# Side-chain swaps in a minibinder against octaprenyl diphosphate synthase

Target, octaprenyl diphosphate synthase from Gammaproteobacteria: MANADAATQDALRLFGLHIGTAFQLIDDALDYDGDAVSLGKNVGDDLAEGKPTLPLIHAMTQCSESETKLIRECLSNKTPLLPDTLAQVISIIRESGSLEYTRAKAQEQATLALSKLSLLPPSVYRDALHTLAEFSVARNV

Starting binder, 67 residues: PSMPEEFADVVVEVAEAHARHGLSEDEADRLFDRILERFRGPESARLRARIRRLRLALKRAIRRANQ

The predicted pose of the binder on its target:
Amino acid sequence: MANADAATQDALRLFGLHIGTAFQLIDDALDYDGDAVSLGKNVGDDLAEGKPTLPLIHAMTQCSESETKLIRECLSNKTPLLPDTLAQVISIIRESGSLEYTRAKAQEQATLALSKLSLLPPSVYRDALHTLAEFSVARNV
Amino acid sequence: PSMPEEFADVVVEVAEAHARHGLSEDEADRLFDRILERFRGPESARLRARIRRLRLALKRAIRRANQ
Repeated sequence: MANADAATQDALRLFGLHIGTAFQLIDDALDYDGDAVSLGKNVGDDLAEGKPTLPLIHAMTQCSESETKLIRECLSNKTPLLPDTLAQVISIIRESGSLEYTRAKAQEQATLALSKLSLLPPSVYRDALHTLAEFSVARNV
Repeated sequence: PSMPEEFADVVVEVAEAHARHGLSEDEADRLFDRILERFRGPESARLRARIRRLRLALKRAIRRANQ
């Protein structure tokens, strides 16, 4: 009886890790994206929970010292997250290009996932996994 | 196990099922229903939302591949 190909199983595991990371990065971007209302999420939940995700981290490398201080205070939960403060942080994230940066990093992960599929024999099932990786980072999914 | 590890395990489970047997959209929905049952409770809400996004992406991929 032939055993499962260990290289194929490892490739699928790595595919899953890269796709999982891509989905996480897209969710992180969507947390600050006003167009995410169709997904049923409130905007800014990660900030309110003190979770320093990539859109916020990248924005802090791009904004002023006073804006960075504001963001740090929000993350520490020392100040209630008032609606005007949340709107200000969202504006900083959007104006710094940090949503686009985060989506680009998600695309890099999807590309790494695609590189793992080359070990699978050609099939309609592999084609669907290829398409799944493309859809993991698509704006309209 | 952390949420990134849990979600990656779900992606692997789904990818292996599809690569080995092929899934119709109905079969995918039944598989995802079973997976979501494993992650009940308010602490898993973000994971369930991500799993639901994965389901939609896979079903769209299945439809495209069958055209």

The site is mostly helical. Binder helix 1 lies along the target stretch from L12 to F23, which includes the glycines G16 and G20. Binder helix 3 covers target F23, L132 and F135 and forms salt bridges with target D27, D46, E49 and E134.

All structures and binding outcomes here come from computation rather than experiment. Every swap is in the binder, and each candidate is built from and compared with the incumbent, the best design so far.

## Helix 1 and the adjoining loop

The first candidate is V11->L/G22->E. V11, in helix 1, packs against target F15, G16 and I19, while G22, in a loop, grazes target Y125. On this prediction, the pair would make binding about the same, so the incumbent stays. The pose shifts, L11 keeps target F15 and G16 but loses I19, and E22 finds no steady partner. Binder P4 gains packing as A15, E16 and H18 lose some, so the changes may cancel.

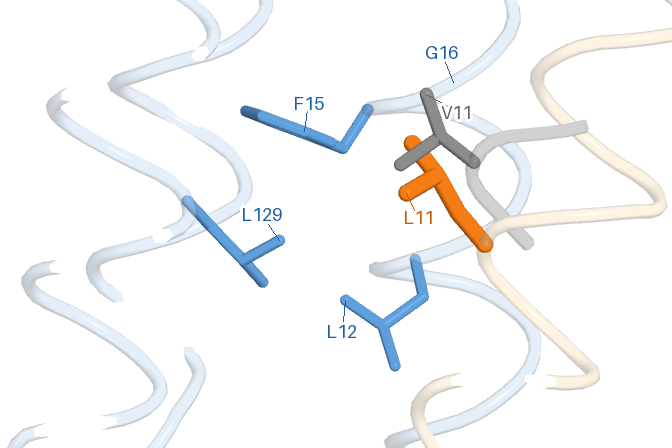
V11->L near target L12, F15, G16 and L129, with the old side chain gray, the new one orange and target residues blue. Each close-up shows one of several predicted models, with close polar atoms joined by dashes; the text follows the consensus of the predictions, so the two can differ.

E16->R/G22->S reverses the charge of a helix 1 residue resting on target L12 and alters the same loop glycine. All told, the variant is predicted to bind more weakly and is dropped. Neither new side chain holds a target contact. Losing the L12 packing may contribute, but the swaps cannot be separated.

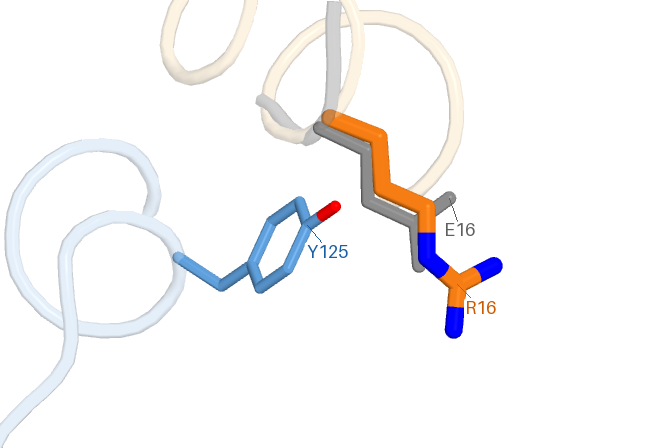
E16->R with target Y125, the old binder laid onto the new pose.

V11->R puts a long, charged side chain where valine meets target F15, G16 and I19. Modelled affinity falls sharply, and the swap is discarded. No reliable pose emerges, probably because this close, nonpolar spot offers arginine neither room nor a countercharge.

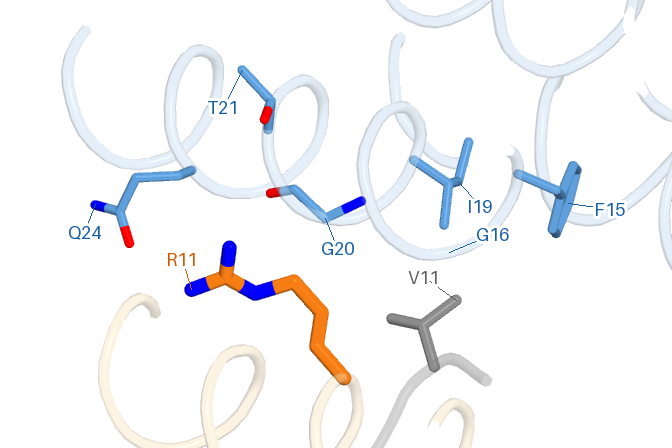
V11->R with target F15, G16, I19 and G20.

F7->H changes the helix 1 ring lying over target G20 and F23. For the complex, this is predicted to be a strongly affinity-reducing change, and F7 stays. Again the model cannot place the binder with confidence. A helical glycine leaves an exposed patch that a large nonpolar ring can cover, and the smaller, more polar histidine likely covers it poorly.

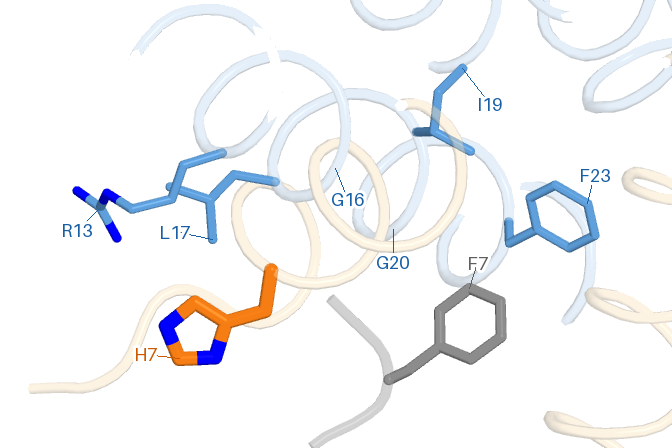
F7->H laid onto the earlier pose, near target G16, I19, G20 and F23.

## Helix 3 and the neighbouring face of helix 1

L54->F enlarges a helix 3 residue packed against target F23 and L132. The variant shows greatly improved predicted binding and becomes the incumbent. F54 keeps both partners, and binder L58 and A61 now reach target L132 too. The ring plausibly fills this hydrophobic patch more fully, outweighing lost contacts from binder A61 to target A128 and from binder R64 to target E134.

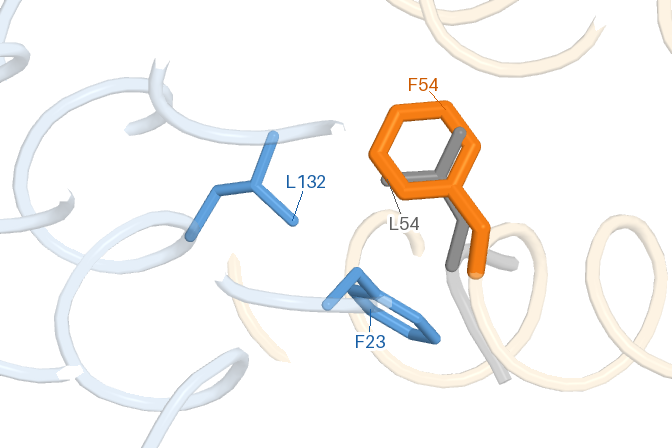
L54->F beside target F23 and L132.

Next is V11->Y/A57->D. V11 now sits against target G16 and I19, and A57, in helix 3, brushes target F23, L132 and F135. On this prediction, the pair would make binding much weaker, so it is set aside. No dependable pose results. Tyrosine may crowd the target helix, and aspartate brings charge to a greasy surface; either could be responsible.

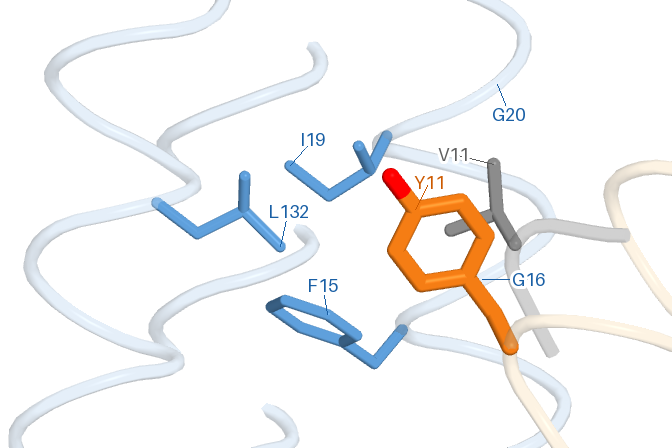
V11->Y laid onto the earlier pose, near target F15, G16, I19 and L132.

E16->Y/A61->R replaces the glutamate on target L12 and a helix 3 alanine tucked against target T131, L132 and F135. All told, the variant is expected to bind far more weakly and goes no further. The binder adopts a different pose, with neither new residue in steady contact. Arginine may not fit the alanine's space, though tyrosine's share is unknown.

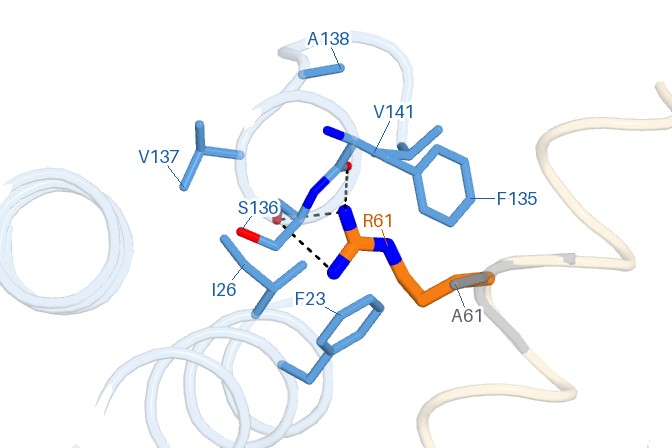
A61->R with target F23, I26 and F135, the old binder laid onto the new pose.

V11->A/R64->M shrinks the valine on target G16 and I19 and removes the charge of a helix 3 arginine lying on target T131. Computed affinity drops steeply, leaving the incumbent in place. A11 only skims the target, M64 has no lasting contact, and the pose shifts, costing binder V12, A15 and E16 some packing. Helix 1 seems less well seated, but neither swap can be singled out.

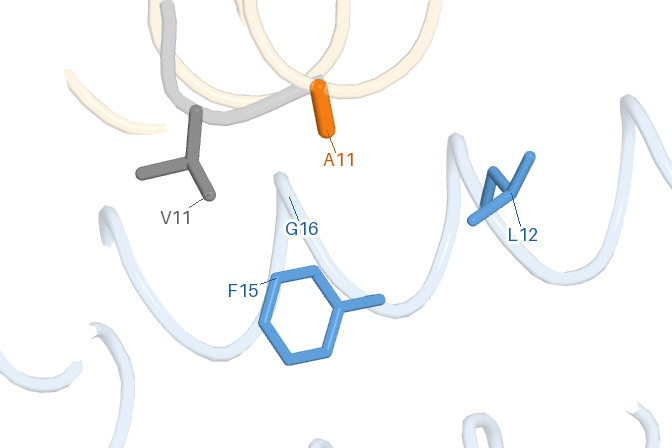
V11->A near target L12, F15 and G16, the old binder laid onto the new pose.

## The G16 to Q24 surface and the binder loop

A8->N/V11->A combines the same valine truncation with a polar replacement for A8, which touches target L17 from helix 1. This is predicted to be an affinity-enhancing change, and both swaps are carried forward. N8 packs against target L17 and G20 and hydrogen-bonds to target Q24 and the T21 backbone. A11 rests on target G16, and the binder P4 backbone also bonds to Q24. Alanine may let the helices approach while asparagine anchors them, which would explain why A11 fares differently here.

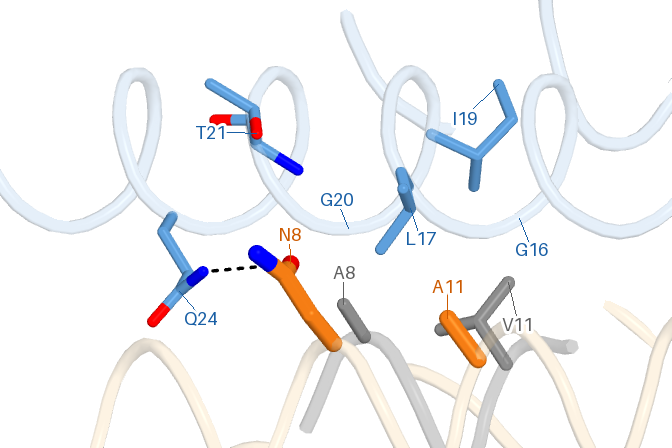
A8->N/V11->A beside target G16, L17, G20, T21 and Q24.

P4->N/N8->A removes that asparagine and puts one in place of P4, the helix 1 proline whose backbone bonds to target Q24. The variant shows greatly reduced predicted binding and is not kept. N4 bonds to Q24, but A8 makes only glancing contact, and binder F7 and R50 lose interactions with Q24. This suggests that N8 supports a wider network, although losing the proline may also matter.

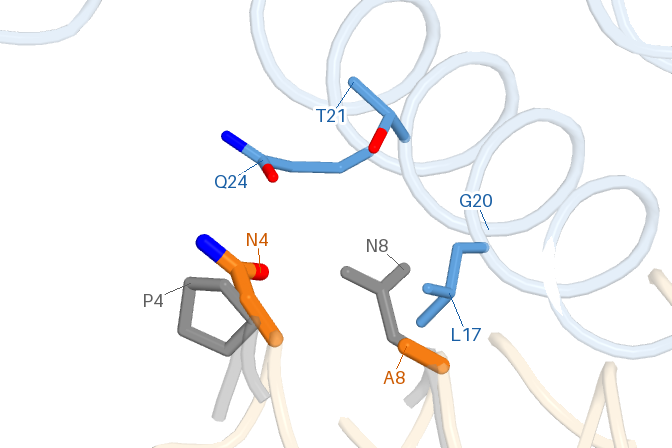
P4->N/N8->A near target L17, G20, T21 and Q24.

G22->E now appears alone, at the loop position that grazes target Y125. On this prediction, it would make binding much weaker, and glycine stays. E22 has no steady target contact, yet the pose shifts, and binder P4 and F7 lose their hold on target Q24. Local contacts do not explain this. The same swap beside V11->L had little net effect, so context evidently matters.

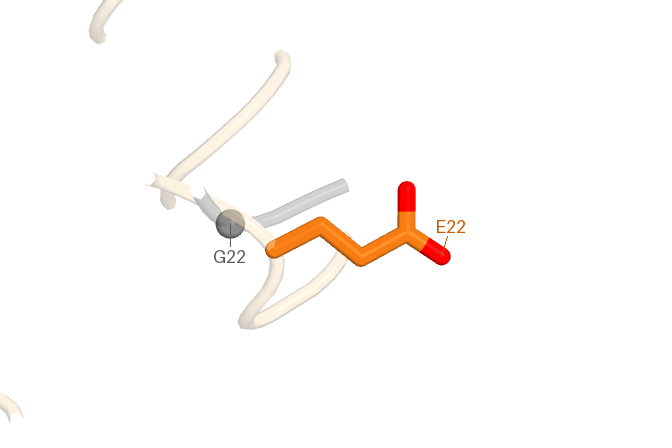
G22->E, with no target residue close enough to draw.

A11->H/R64->S enlarges the alanine on target G16 and shortens the arginine on target T131. All told, the variant is modelled to bind far more weakly and is dropped. H11 reaches target G16, I19 and G20, but binder F7 and N8 lose G20, and S64 hardly meets the target. Histidine may wedge the helices apart, though the loss of R64 could contribute.

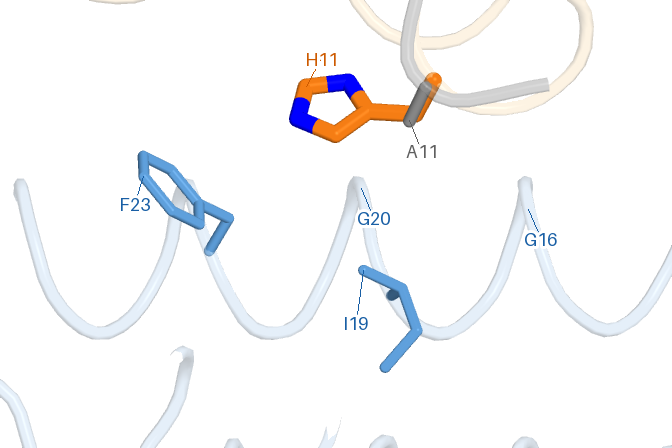
A11->H against target G16, I19, G20 and F23.

## Around target F23, Q24 and D27

A15->R/R50->Q alters both contacting helices. A15 packs against target F15, while R50 lies along target F23, Q24 and D27, hydrogen-bonding to Q24 and forming a salt bridge with D27. Predicted affinity weakens greatly, and the pair is discarded. The model finds no trustworthy pose. Arginine may be too large for position 15, and glutamine gives up both reach and charge at position 50.

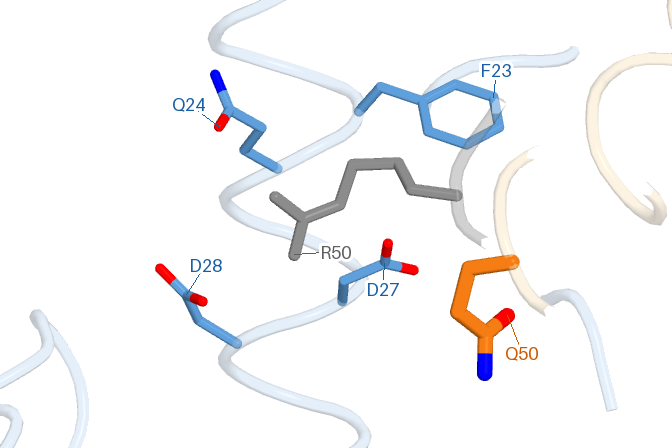
R50->Q laid onto the earlier pose, near target F23, Q24, D27 and D28.

F7->L replaces the ring covering target G20, F23 and Q24 with a branched aliphatic side chain. This is predicted to be a strongly affinity-reducing change, so F7 remains. L7 keeps F23 and Q24 but misses G20, and binder N8 and R50 lose their hydrogen bonds to Q24. Taken with F7->H, this suggests the position needs both the breadth and the nonpolar character of phenylalanine.

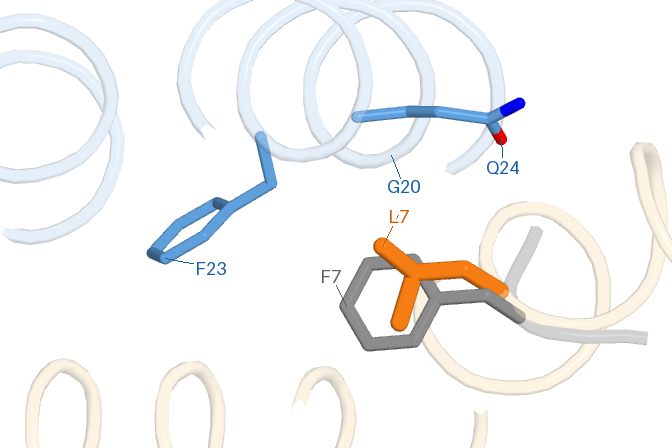
F7->L beside target G20, F23 and Q24.

R50->M exchanges the arginine bonded to target Q24 and D27 for a long, neutral side chain. The variant shows essentially unchanged predicted binding, and the incumbent stands. M50 still packs along target F23, Q24 and D27, without the hydrogen bond or salt bridge. Packing therefore seems to matter more here than charge, perhaps because binder R53 also pairs with D27.

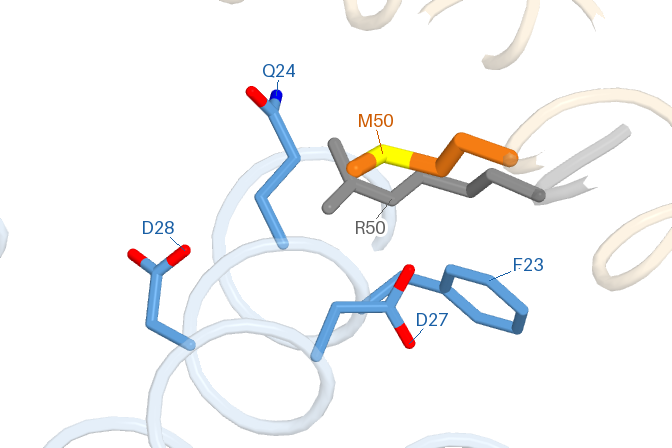
R50->M along target F23, Q24, D27 and D28.

## The L12 and F135 flanks

A19->V/R60->L changes a helix 1 alanine on target L12 and a helix 3 arginine on target F135. On this prediction, the pair would make binding stronger, and it becomes the incumbent. V19 keeps L12 and adds target L120, while L60 retains F135; binder F54 loses a contact with target I19. Both new side chains plausibly suit their nonpolar partners, so the credit belongs to the pair.

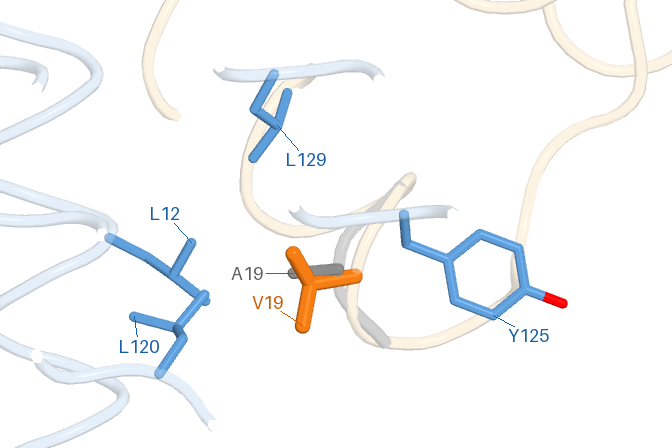
A19->V among target L12, L120, Y125 and L129.

A57->L enlarges the helix 3 alanine that brushes target F23, L132 and F135. All told, the variant is predicted to bind about as well as the incumbent and is not adopted. L57 packs against target F135, but binder H18 loses target A128, which may offset the gain.

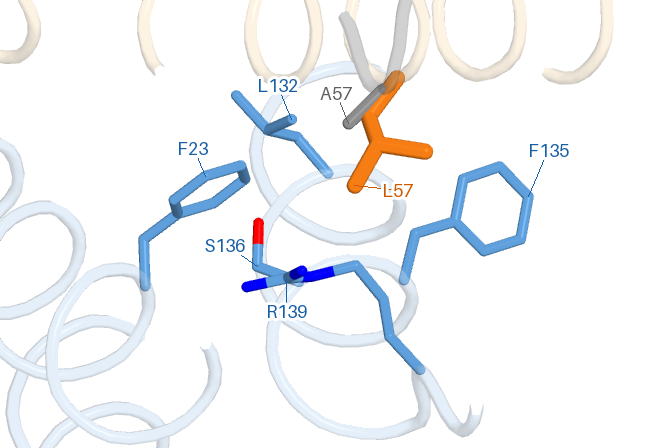
A57->L near target F23, L132, F135 and R139.

## The assembled interface

The best design overall carries A8->N/V11->A/A19->V/L54->F/R60->L. Its modelled interface is confident, and it is predicted to bind far better than the starting binder.

Final sequence: PSMPEEFNDVAVEVAEAHVRHGLSEDEADRLFDRILERFRGPESARLRARIRRFRLALKLAIRRANQ

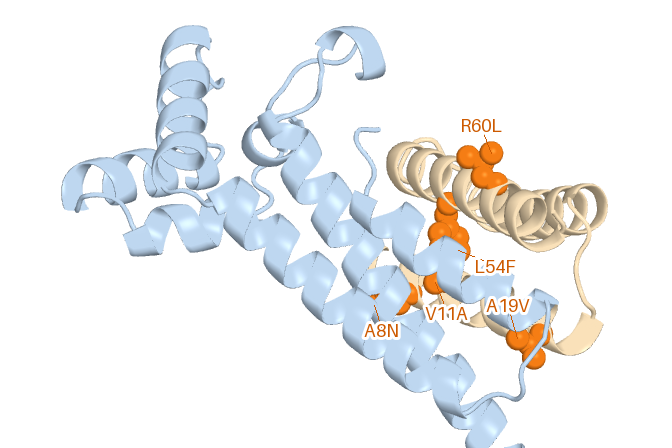
The final complex, with the target pale blue, the binder pale orange and side chains that differ from the start as orange spheres.

## What this target wants

The predictions favor a hydrophobic centre with phenylalanine at binder positions 7 and 54, the first over target G20 and F23, the second against target F23 and L132. These have the clearest support from single swaps. Beside them, the favored arrangement pairs N8, bonding to target T21 and Q24, with a small A11 facing target G16.

On the flanks, the predictions favor nonpolar V19 and L60 together, against target L12, L120 and F135. Binder position 50 accepts a long side chain, either arginine or methionine, and position 57 tolerates alanine or leucine.

They argue against histidine or leucine at binder position 7, arginine at 11 and, in this design, glutamate at loop position 22. On weaker evidence from paired swaps, avoid aromatic rings at 11, arginine at 15 or 61, aspartate at 57, and replacing R64.